# Side-chain chemistry of a minibinder against a cis-CaaD-like tautomerase

A surface that mixes nonpolar and charged side chains poses a difficult problem, because a binder must cover the former while compensating the latter for any water they lose. Such a site on the tautomerase cis-CaaD-like domain-containing protein was examined with variants of a 92-residue minibinder, each compared with the current lead. All structures and binding effects described here were inferred by computation, and none was measured.

Target sequence: MPLWKIYHPVGAFTGEDKQALSKRITEIYSPVLPRFYVGVIFQEIAADSFYIGGEPTKNFVRIHADHIARTLNSDEARARFLARVDAALDPFIKDRGFDWEFHVDETPFELWTIQGLRPPRPGTEDEKRWIAENKPSPRTHA

Starting binder and initial lead: SKPLTYDEVLNYMIDELDKLINSDDDKHLYDNFLFSMYKVSAAVDRIPDEKLRKKARKIMKEIASEVRDVGEDPDKSRKAFRKMRDKVKKNQ

A model of the two together, with the target as the first chain:
Amino acid sequence: MPLWKIYHPVGAFTGEDKQALSKRITEIYSPVLPRFYVGVIFQEIAADSFYIGGEPTKNFVRIHADHIARTLNSDEARARFLARVDAALDPFIKDRGFDWEFHVDETPFELWTIQGLRPPRPGTEDEKRWIAENKPSPRTHA
Amino acid sequence: SKPLTYDEVLNYMIDELDKLINSDDDKHLYDNFLFSMYKVSAAVDRIPDEKLRKKARKIMKEIASEVRDVGEDPDKSRKAFRKMRDKVKKNQ
């Protein structure tokens, strides 16, 4: 499930900007993934708390997406994804004259927990139990 | 950005599913499926007729949903790929 974090200057985006940008980010994935899989967090950063090259900035947007338990497995896949990112973000970031930087974290499935539990792989008995109970639950045996 | 016909896009769906059915890359099979679906989605966007574009997008979303619902087990995934390939053929 993709999680995006957008660190930006105080006042850089209105509530309407955030709503529109969140929808555009969701649409990177929603042709294939359910829309509710995509999370976007906006974090306003005060001028005395954001530094690039050791200098304070009021014009920088720092963005990362975590693709948990998913990987982009080829140069083609990576290039096409980054092109879709640019298309989604440019009207709000590049075209508004912000400096910016984007990267993707790929978190291995083995480094992921929900409610302190290891998530089941799809199609396992543990996943079937989580779906049936509509919540994370521990295995009955070690 | 060259326009594609509805039938060309459905043929592309079939070709991508065939590649996945015949792949021996069990470790990355589901991630490769997702990439194929993003390529298909880009092709769907190139259908000029709005009604046919919406129809193709619905088929693509059904493929993605069916494959997700059977899990990431490679044998179950390949079975779902075959089922959905046959369904796409019926929509031609």
């Amino acid at each position: 499930m993709p999680l995006w974090k957008i660190y930006h200057p105080v006042g850089a985006f209105t509530g309407e900007d955030k709503q529109a940008l969140s929808k555009r980010i969701t649409e990177i994935y929603s042709p294939v993934l359910p829309r509710f899989y995509v999370g976007v967090i906006f974090q306003e950063i005060a001028a005395d708390s954001f530094y690039i090259g050791g200098e304070p900035t009021k014009n920088f947007v720092r963005i990362h997406a975590d693709h948990i338990a998913r990987t982009l497995n080829s140069d083609e896949a990576r290039a096409r994804f980054l092109a879709r990112v640019d298309a989604a973000l440019d009207p709000f970031i590049k075209d508004r004259g912000f400096d910016w930087e984007f990267h993707v974290d790929e978190t291995p499935f083995e480094l992921w927990t929900i409610q302190g539990l290891r998530p089941p792989r799809p199609g396992t008995e543990d996943e079937k139990r989580w779906i049936a109970e509509n919540k994370p639950s521990p295995r009955t045996h070690a | 950005s060259k326009p594609l016909t509805y039938d060309e896009v459905l043929n592309y769906m079939i070709d991508e599913l065939d590649k996945l059915i015949n792949s021996d890359d069990d470790k990355h099979l589901y991630d490769n499926f997702l990439f194929s679906m993003y390529k298909v989605s880009a092709a769907v966007d190139r259908i000029p007729d709005e009604k046919l574009r919406k129809k193709a997008r619905k088929i693509m979303k059904e493929i993605a949903s069916e494959v997700r619902d059977v899990g990431e087990d490679p044998d179950k995934s390949r079975k779902a790929f075959r089922k959905m390939r046959d369904k796409v053929k019926k929509n031609q």

## 1. M37L

Met37, in binder helix 2, rested against target Val32. The mutation M37L was predicted to be detrimental to binding and was discarded. No reliable pose emerged, so the contacts could not explain the cost of this conservative exchange.

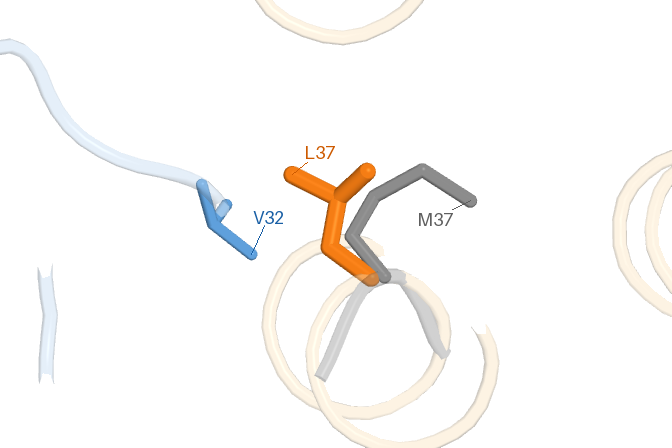
M37L is overlaid on the earlier pose near target Val32, with the old side chain gray, the new one orange and target residues blue. The close-ups each come from a single predicted structure, whose polar contacts are dashed; the text counts only contacts that most of the models share.

## 2. L34N and R68W

Binder Leu34 grazed target Val32, Leu33 and Arg70, while binder Arg68, in helix 3, lay against target Pro34 and Tyr37. Modeling suggested that L34N with R68W loosened binding, and the lead stood. The pose was uncertain, and neither mutation could be blamed individually.

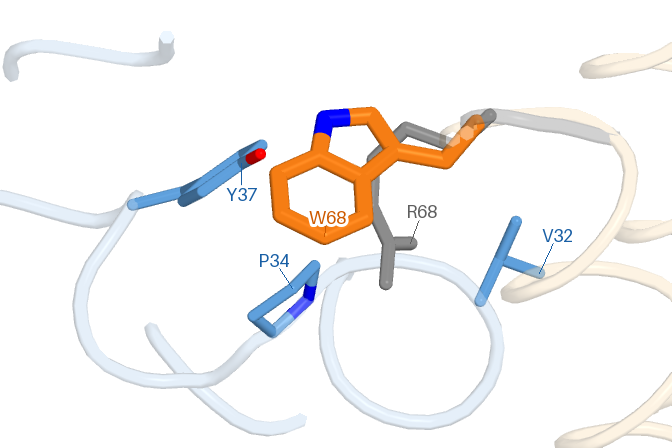
R68W is overlaid on the earlier pose beside target Val32, Pro34 and Tyr37.

## 3. K76A

Lys76, in binder helix 4, had no persistent target contact. The design carrying K76A underperformed the current lead in predicted binding and was dropped. It yielded no dependable pose, leaving the cause unexplained.

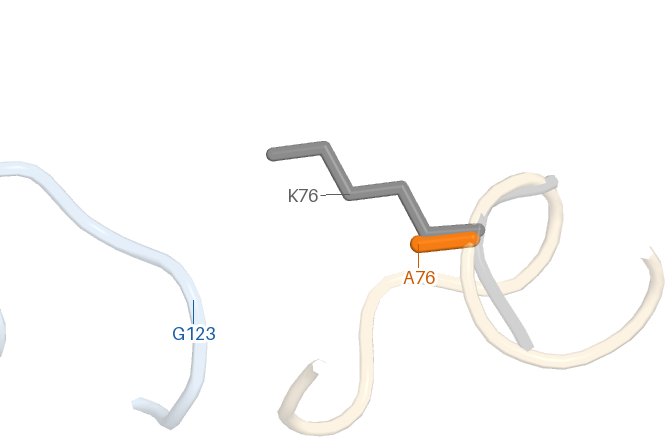
K76A is overlaid on the earlier pose with target Gly123.

## 4. K39D

Lys39, in binder helix 2, only brushed target Glu76 and Arg80. The charge reversal K39D was predicted to be highly beneficial for binding, and this design became the lead. Asp39 formed a salt bridge with target Arg80. Binder Phe35 shifted from target Glu76, Ala77 and Arg80 to His67 and Thr71, and binder Leu34 settled against target Arg70. Removing a positive charge beside an arginine probably relieved repulsion and let the helix sit more favorably.

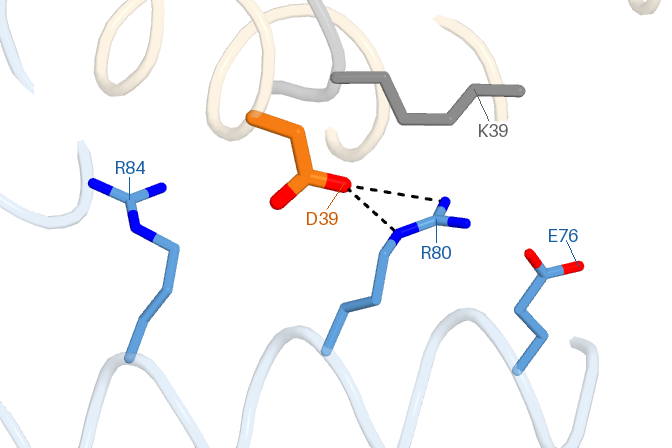
K39D is shown with target Glu76, Arg80 and Arg84.

## 5. Y30A

Tyr30, in binder helix 2, lay across target loop residues Arg70 and Pro122. The modeled complex suggested that Y30A weakened binding, so tyrosine was kept. Alanine made no lasting contact, and binder Arg68 lost its backbone hydrogen bond to target Gly123. The ring probably braced the binder against both loops, which a methyl group could not span.

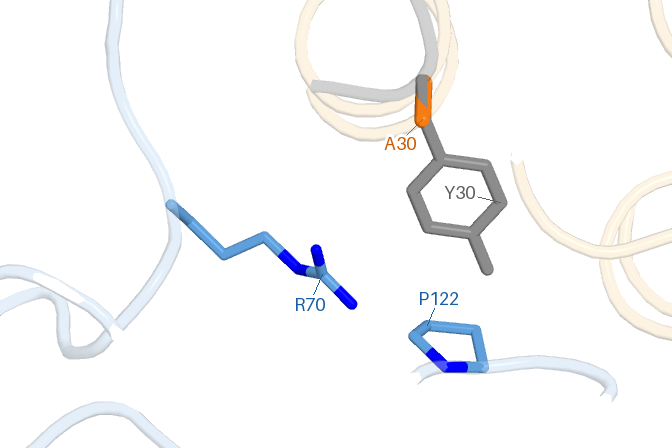
Y30A is shown with target Arg70 and Pro122.

## 6. Y12F and A64I

Neither Tyr12 in binder helix 1 nor Ala64 in helix 3 touched the target consistently. The design carrying Y12F and A64I roughly matched the current lead in predicted binding and was not adopted. Phe12 grazed target Arg80, Ile64 met target Val32, and binder Lys19 paired with target Glu76, apparently without net benefit.

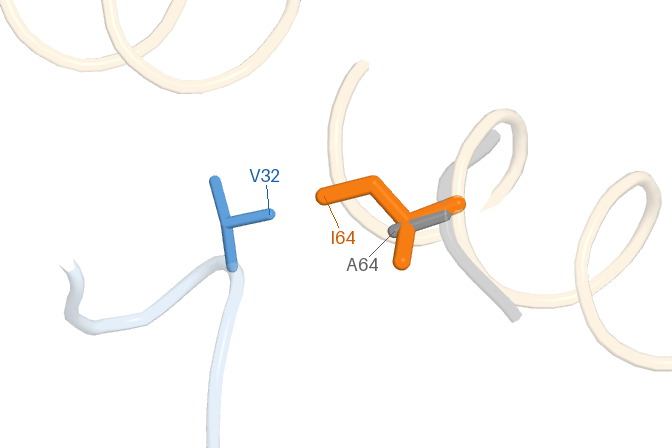
A64I is shown with target Val32.

## 7. Y38I and A64I

Tyr38, in binder helix 2, contacted target Tyr29, Val32 and Leu33, and its backbone hydrogen-bonded to target Arg84; binder Ala64 had no steady partner. Together, Y38I and A64I were predicted to benefit binding, and both were carried forward. Ile38 retained target Tyr29 and Val32, Ile64 skimmed target Pro31 and Val32, and binder Leu34 gained packing against Val32, although binder Met37, Met60 and Lys61 lost contacts with that loop. A smaller nonpolar residue at position 38 may have fitted better, since A64I had brought no gain in design 6, but neither mutation was tested alone.

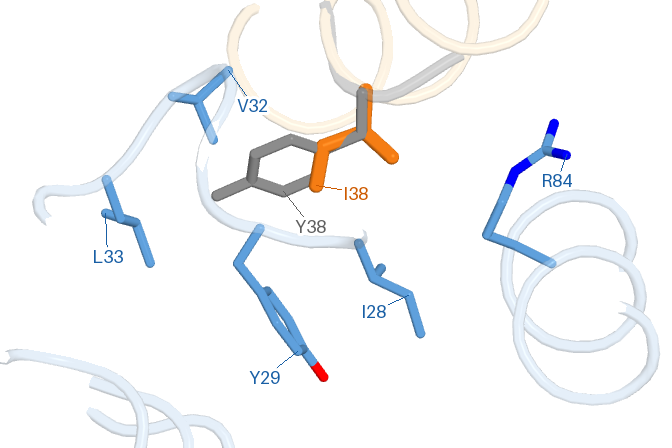
Y38I is shown with target Ile28, Tyr29, Val32, Leu33 and Arg84.

## 8. N32D

Asn32, in binder helix 2, hydrogen-bonded to target Asn73. Modeling suggested that N32D left binding essentially unchanged, and the lead stood. Aspartate preserved the bond, presumably because either side chain could accept it.

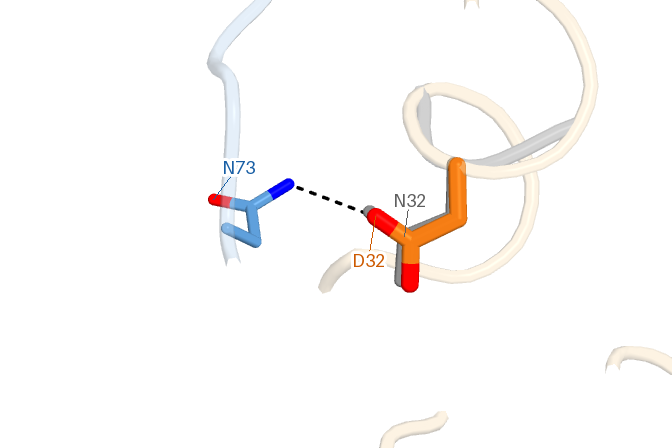
N32D is shown with target Asn73.

## 9. I64N and G71L

Binder Ile64 lightly touched target Pro31 and Val32, as binder loop residue Gly71 did target Pro122 and Gly123. The design carrying I64N and G71L fell far below the current lead in predicted binding. Asn64 hydrogen-bonded to the target Pro31 backbone and Leu71 met target Pro122, but binder Arg68 lost its hold on target Gly123 and Glu127. Replacing a flexible glycine may have strained the loop, or placing an amide beside nonpolar residues may have been costly.

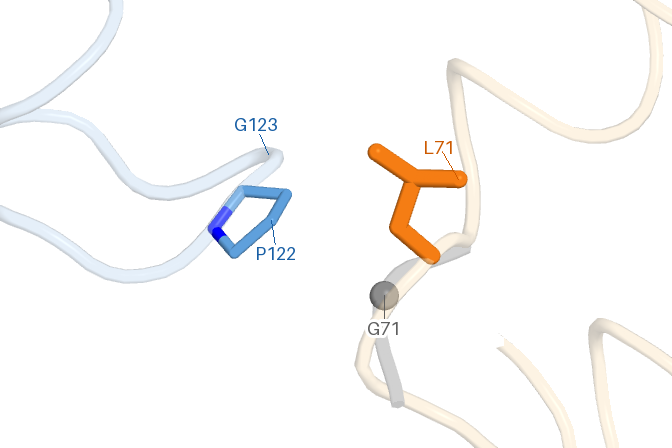
G71L is shown with target Pro122 and Gly123.

## 10. F35Y

Phe35, in binder helix 2, nestled among target His67, Arg70, Thr71, Leu72 and Phe81. F35Y was predicted to be neutral for binding and was not retained. Tyrosine kept all these partners except Arg70 and hydrogen-bonded to His67, perhaps just repaying the cost of desolvating its hydroxyl.

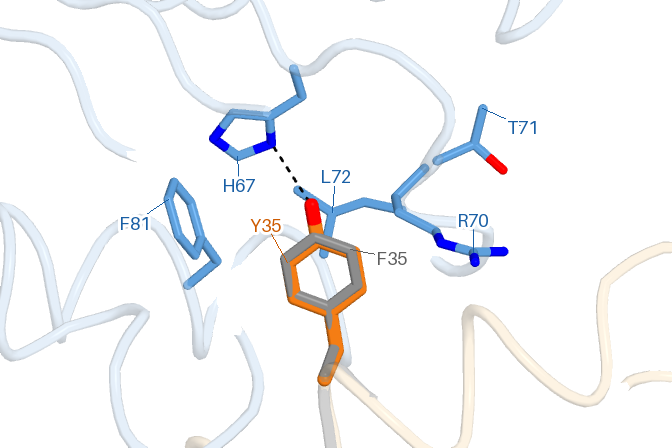
F35Y is shown with target His67, Arg70, Thr71, Leu72 and Phe81.

## 11. L34S and E72V

Binder Leu34 contacted target Val32 and Arg70, while binder loop residue Glu72 formed salt bridges with target Arg70 and Arg121 and touched Pro122. The modeled complex suggested that L34S with E72V loosened binding, and both were discarded. Ser34 scarcely reached its neighbors, Val72 kept only Pro122, and binder Asp31 lost its bridge to target Arg70. Reduced packing and lost charge pairing could each have contributed.

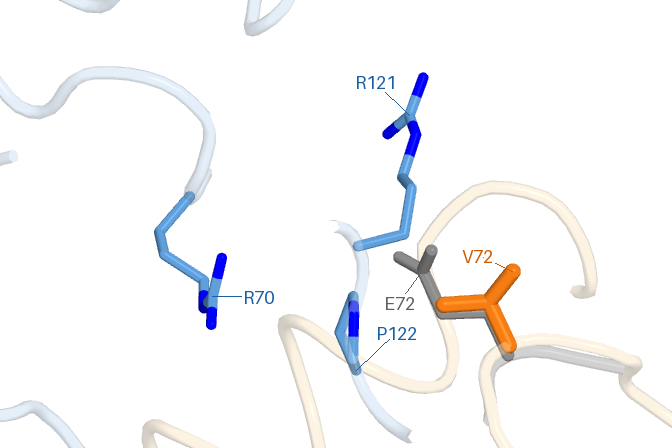
E72V is shown with target Arg70, Arg121 and Pro122.

## 12. K19T and I38P

Lys19, in binder helix 1, paired with target Glu76 close to the like-charged Arg80, and binder Ile38 contacted target Tyr29 and Val32. The design carrying K19T and I38P greatly underperformed the current lead in predicted binding. Thr19 had no stable partner, and Pro38 shifted to target Ile28 and Arg84. Proline, lacking a backbone amide hydrogen, plausibly distorted helix 2, although the lost salt bridge may also have mattered.

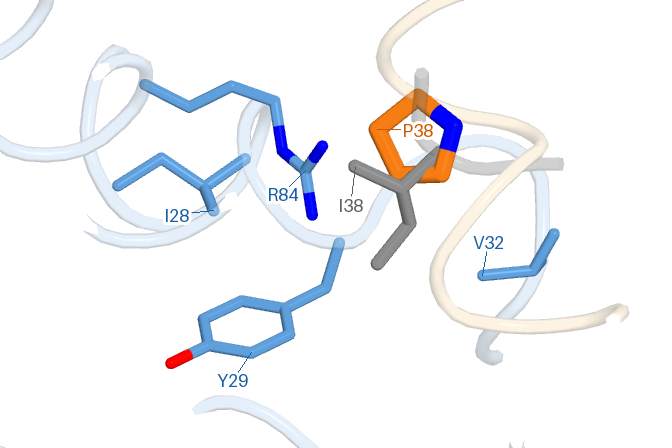
I38P is shown with target Ile28, Tyr29, Val32 and Arg84.

## 13. F35V and I38T

Binder Phe35 occupied the pocket around target His67, Leu72 and Phe81, while binder Ile38 covered target Tyr29 and Val32. F35V with I38T was predicted to be severely detrimental to binding and was rejected. Val35 reached only Leu72, and Thr38 kept Val32 while hydrogen-bonding to target Arg84. The pair probably sacrificed too much nonpolar packing.

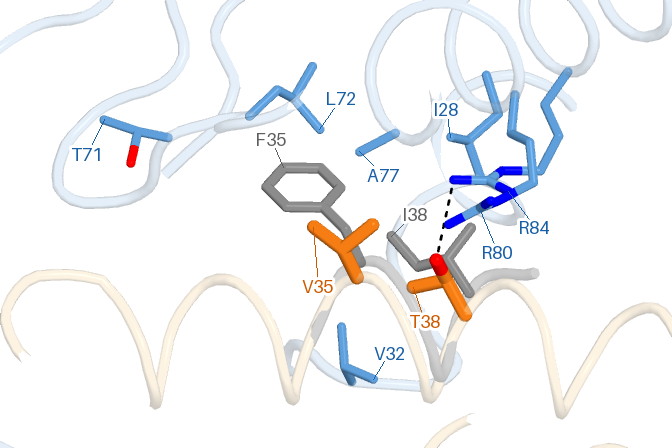
F35V and I38T are shown with target Ile28, Val32, Thr71, Leu72, Ala77, Arg80 and Arg84.

## 14. Y12Q and F35W

Binder Tyr12 grazed target Arg80, and binder Phe35 sat in its pocket. Modeling suggested that Y12Q with F35W did not appreciably change binding, so the lead stood. Gln12 made no steady contact, whereas Trp35 touched target Tyr29, His67, Leu72 and Phe81 and hydrogen-bonded to the Thr71 backbone. The pocket apparently accommodated a larger ring.

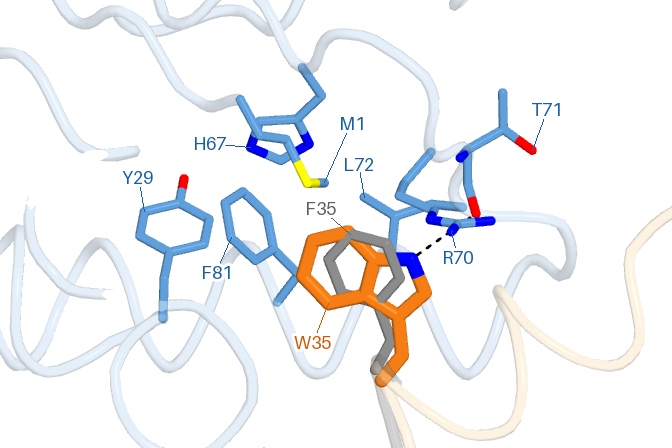
F35W is shown with target residues including Tyr29, His67, Thr71, Leu72 and Phe81.

## 15. L34E and F35Y

Binder Leu34 lay against target Val32 and Arg70, next to the pocket holding binder Phe35. The design carrying L34E and F35Y approximately matched the current lead in predicted binding and was not adopted. Tyr35 again bonded to target His67. Glu34 preserved the packing and formed a salt bridge with Arg70, but binder Asp31 lost its own, suggesting that one acid merely displaced another.

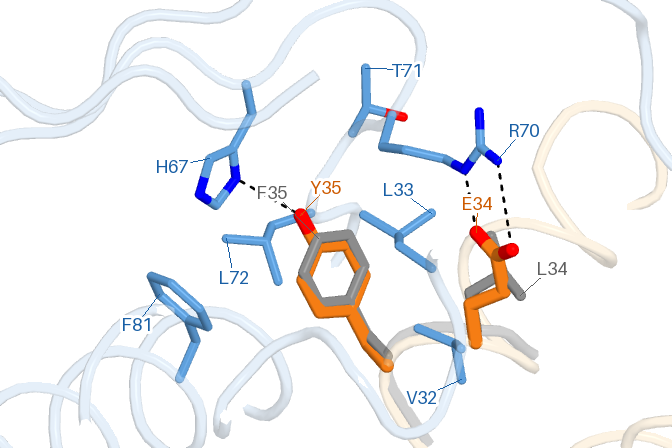
L34E and F35Y are shown with target residues including Val32, His67, Arg70 and Phe81.

## 16. N32S and D39W

Binder Asn32 bonded to target Asn73, and binder Asp39 formed salt bridges with target Arg80 and Arg84. N32S with D39W was predicted to be neutral for binding, and neither was kept. Ser32 lost the contact, while Trp39 lay against target Ala77, Arg80 and Phe81. Its broad ring may have compensated for the missing salt bridges.

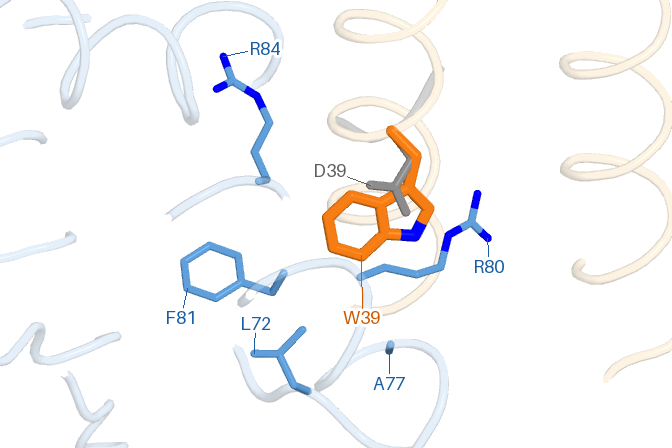
D39W is shown with target Leu72, Ala77, Arg80, Phe81 and Arg84.

## 17. D39E and S77Q

Binder Asp39 engaged target Arg80 and Arg84, whereas Ser77, in binder helix 4, had no regular target partner. The modeled complex suggested that D39E with S77Q tightened binding, and this design became the lead. Glu39 lay along Arg80 and paired with Arg84, while Gln77 remained unengaged. Binder Glu72 lost its bridge to target Arg70 but gained packing against Arg121. The longer acid may have fitted better, although an indirect effect of Gln77 could not be excluded.

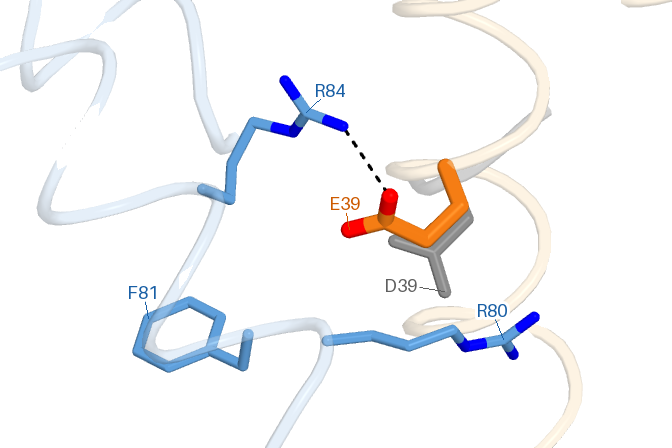
D39E is shown with target Arg80, Phe81 and Arg84.

## 18. E16A and D25P

Glu16, in binder helix 1, formed a salt bridge with target Arg80, and binder loop residue Asp25 brushed target Asn73. The design carrying E16A and D25P underperformed the current lead in predicted binding. Both contacts disappeared, as did the bridge from binder Glu39 to target Arg84. Poorer charge pairing was a plausible cause, though proline might also have altered the loop.

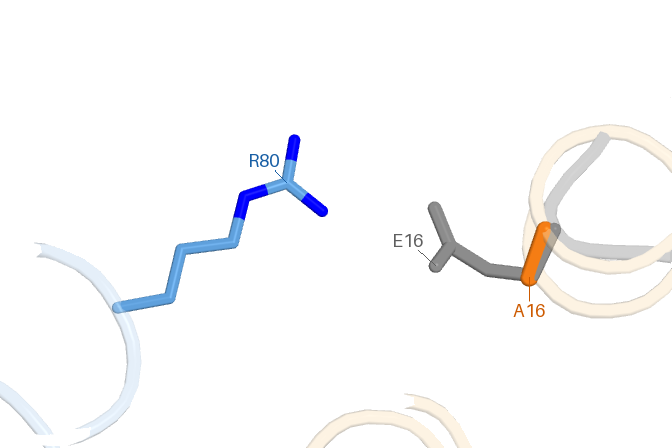
E16A is shown with target Arg80.

## 19. L34W and R68F

Binder Leu34 contacted target Val32 and Arg70, while binder Arg68 rested on target Glu127 and Ile131 and shared a backbone hydrogen bond with Gly123. L34W with R68F was predicted to be detrimental to binding and was discarded. Trp34 added target Leu33, but Phe68 exchanged all the arginine's partners for target Val32. Losing that attachment may have outweighed the added packing.

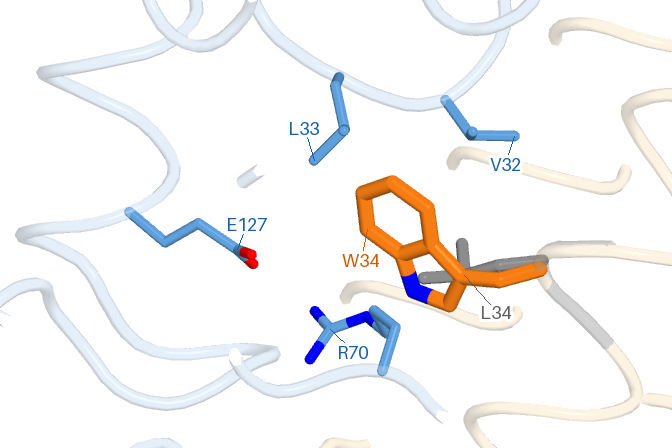
L34W is shown with target Val32, Leu33, Arg70 and Glu127.

## What the predictions favored

Design 17 was the best overall, with predicted binding far better than that of the starting binder. It carried Y38I, K39E (by way of aspartate), A64I and S77Q.

Final sequence: SKPLTYDEVLNYMIDELDKLINSDDDKHLYDNFLFSMIEVSAAVDRIPDEKLRKKARKIMKEIISEVRDVGEDPDKQRKAFRKMRDKVKKNQ

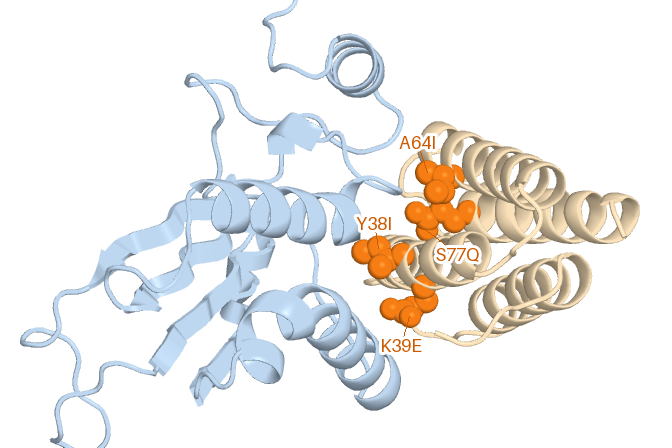
The final complex is shown with the target pale blue, the binder pale orange and side chains differing from the start as orange spheres.

The predictions favored a nonpolar center on binder helix 2. This comprised an aromatic ring at position 35 among target His67, Leu72 and Phe81, isoleucine at 38 against target Val32, and tyrosine at 30 across target Arg70 and Pro122. Binder position 34 accepted leucine or glutamate.

Around this center, the favored design paired acids with arginines: binder Glu16, Asp31, Glu39 and Glu72 met target Arg80, Arg70, Arg84 and Arg121, respectively. Binder Arg68 secured the edge near target Gly123. The clearest single lesson was to avoid lysine at binder position 39, where either acid served and even tryptophan appeared tolerable.

The predictions also favored keeping binder Met37 and Lys76, for reasons the contacts left unclear. On the weaker evidence of paired mutations, they disfavored shrinking the binder's ring at 35, placing proline or threonine at 38, removing the acids at 16 or 72, putting aromatics at 68, and combining a polar residue at 64 with a bulky one at 71.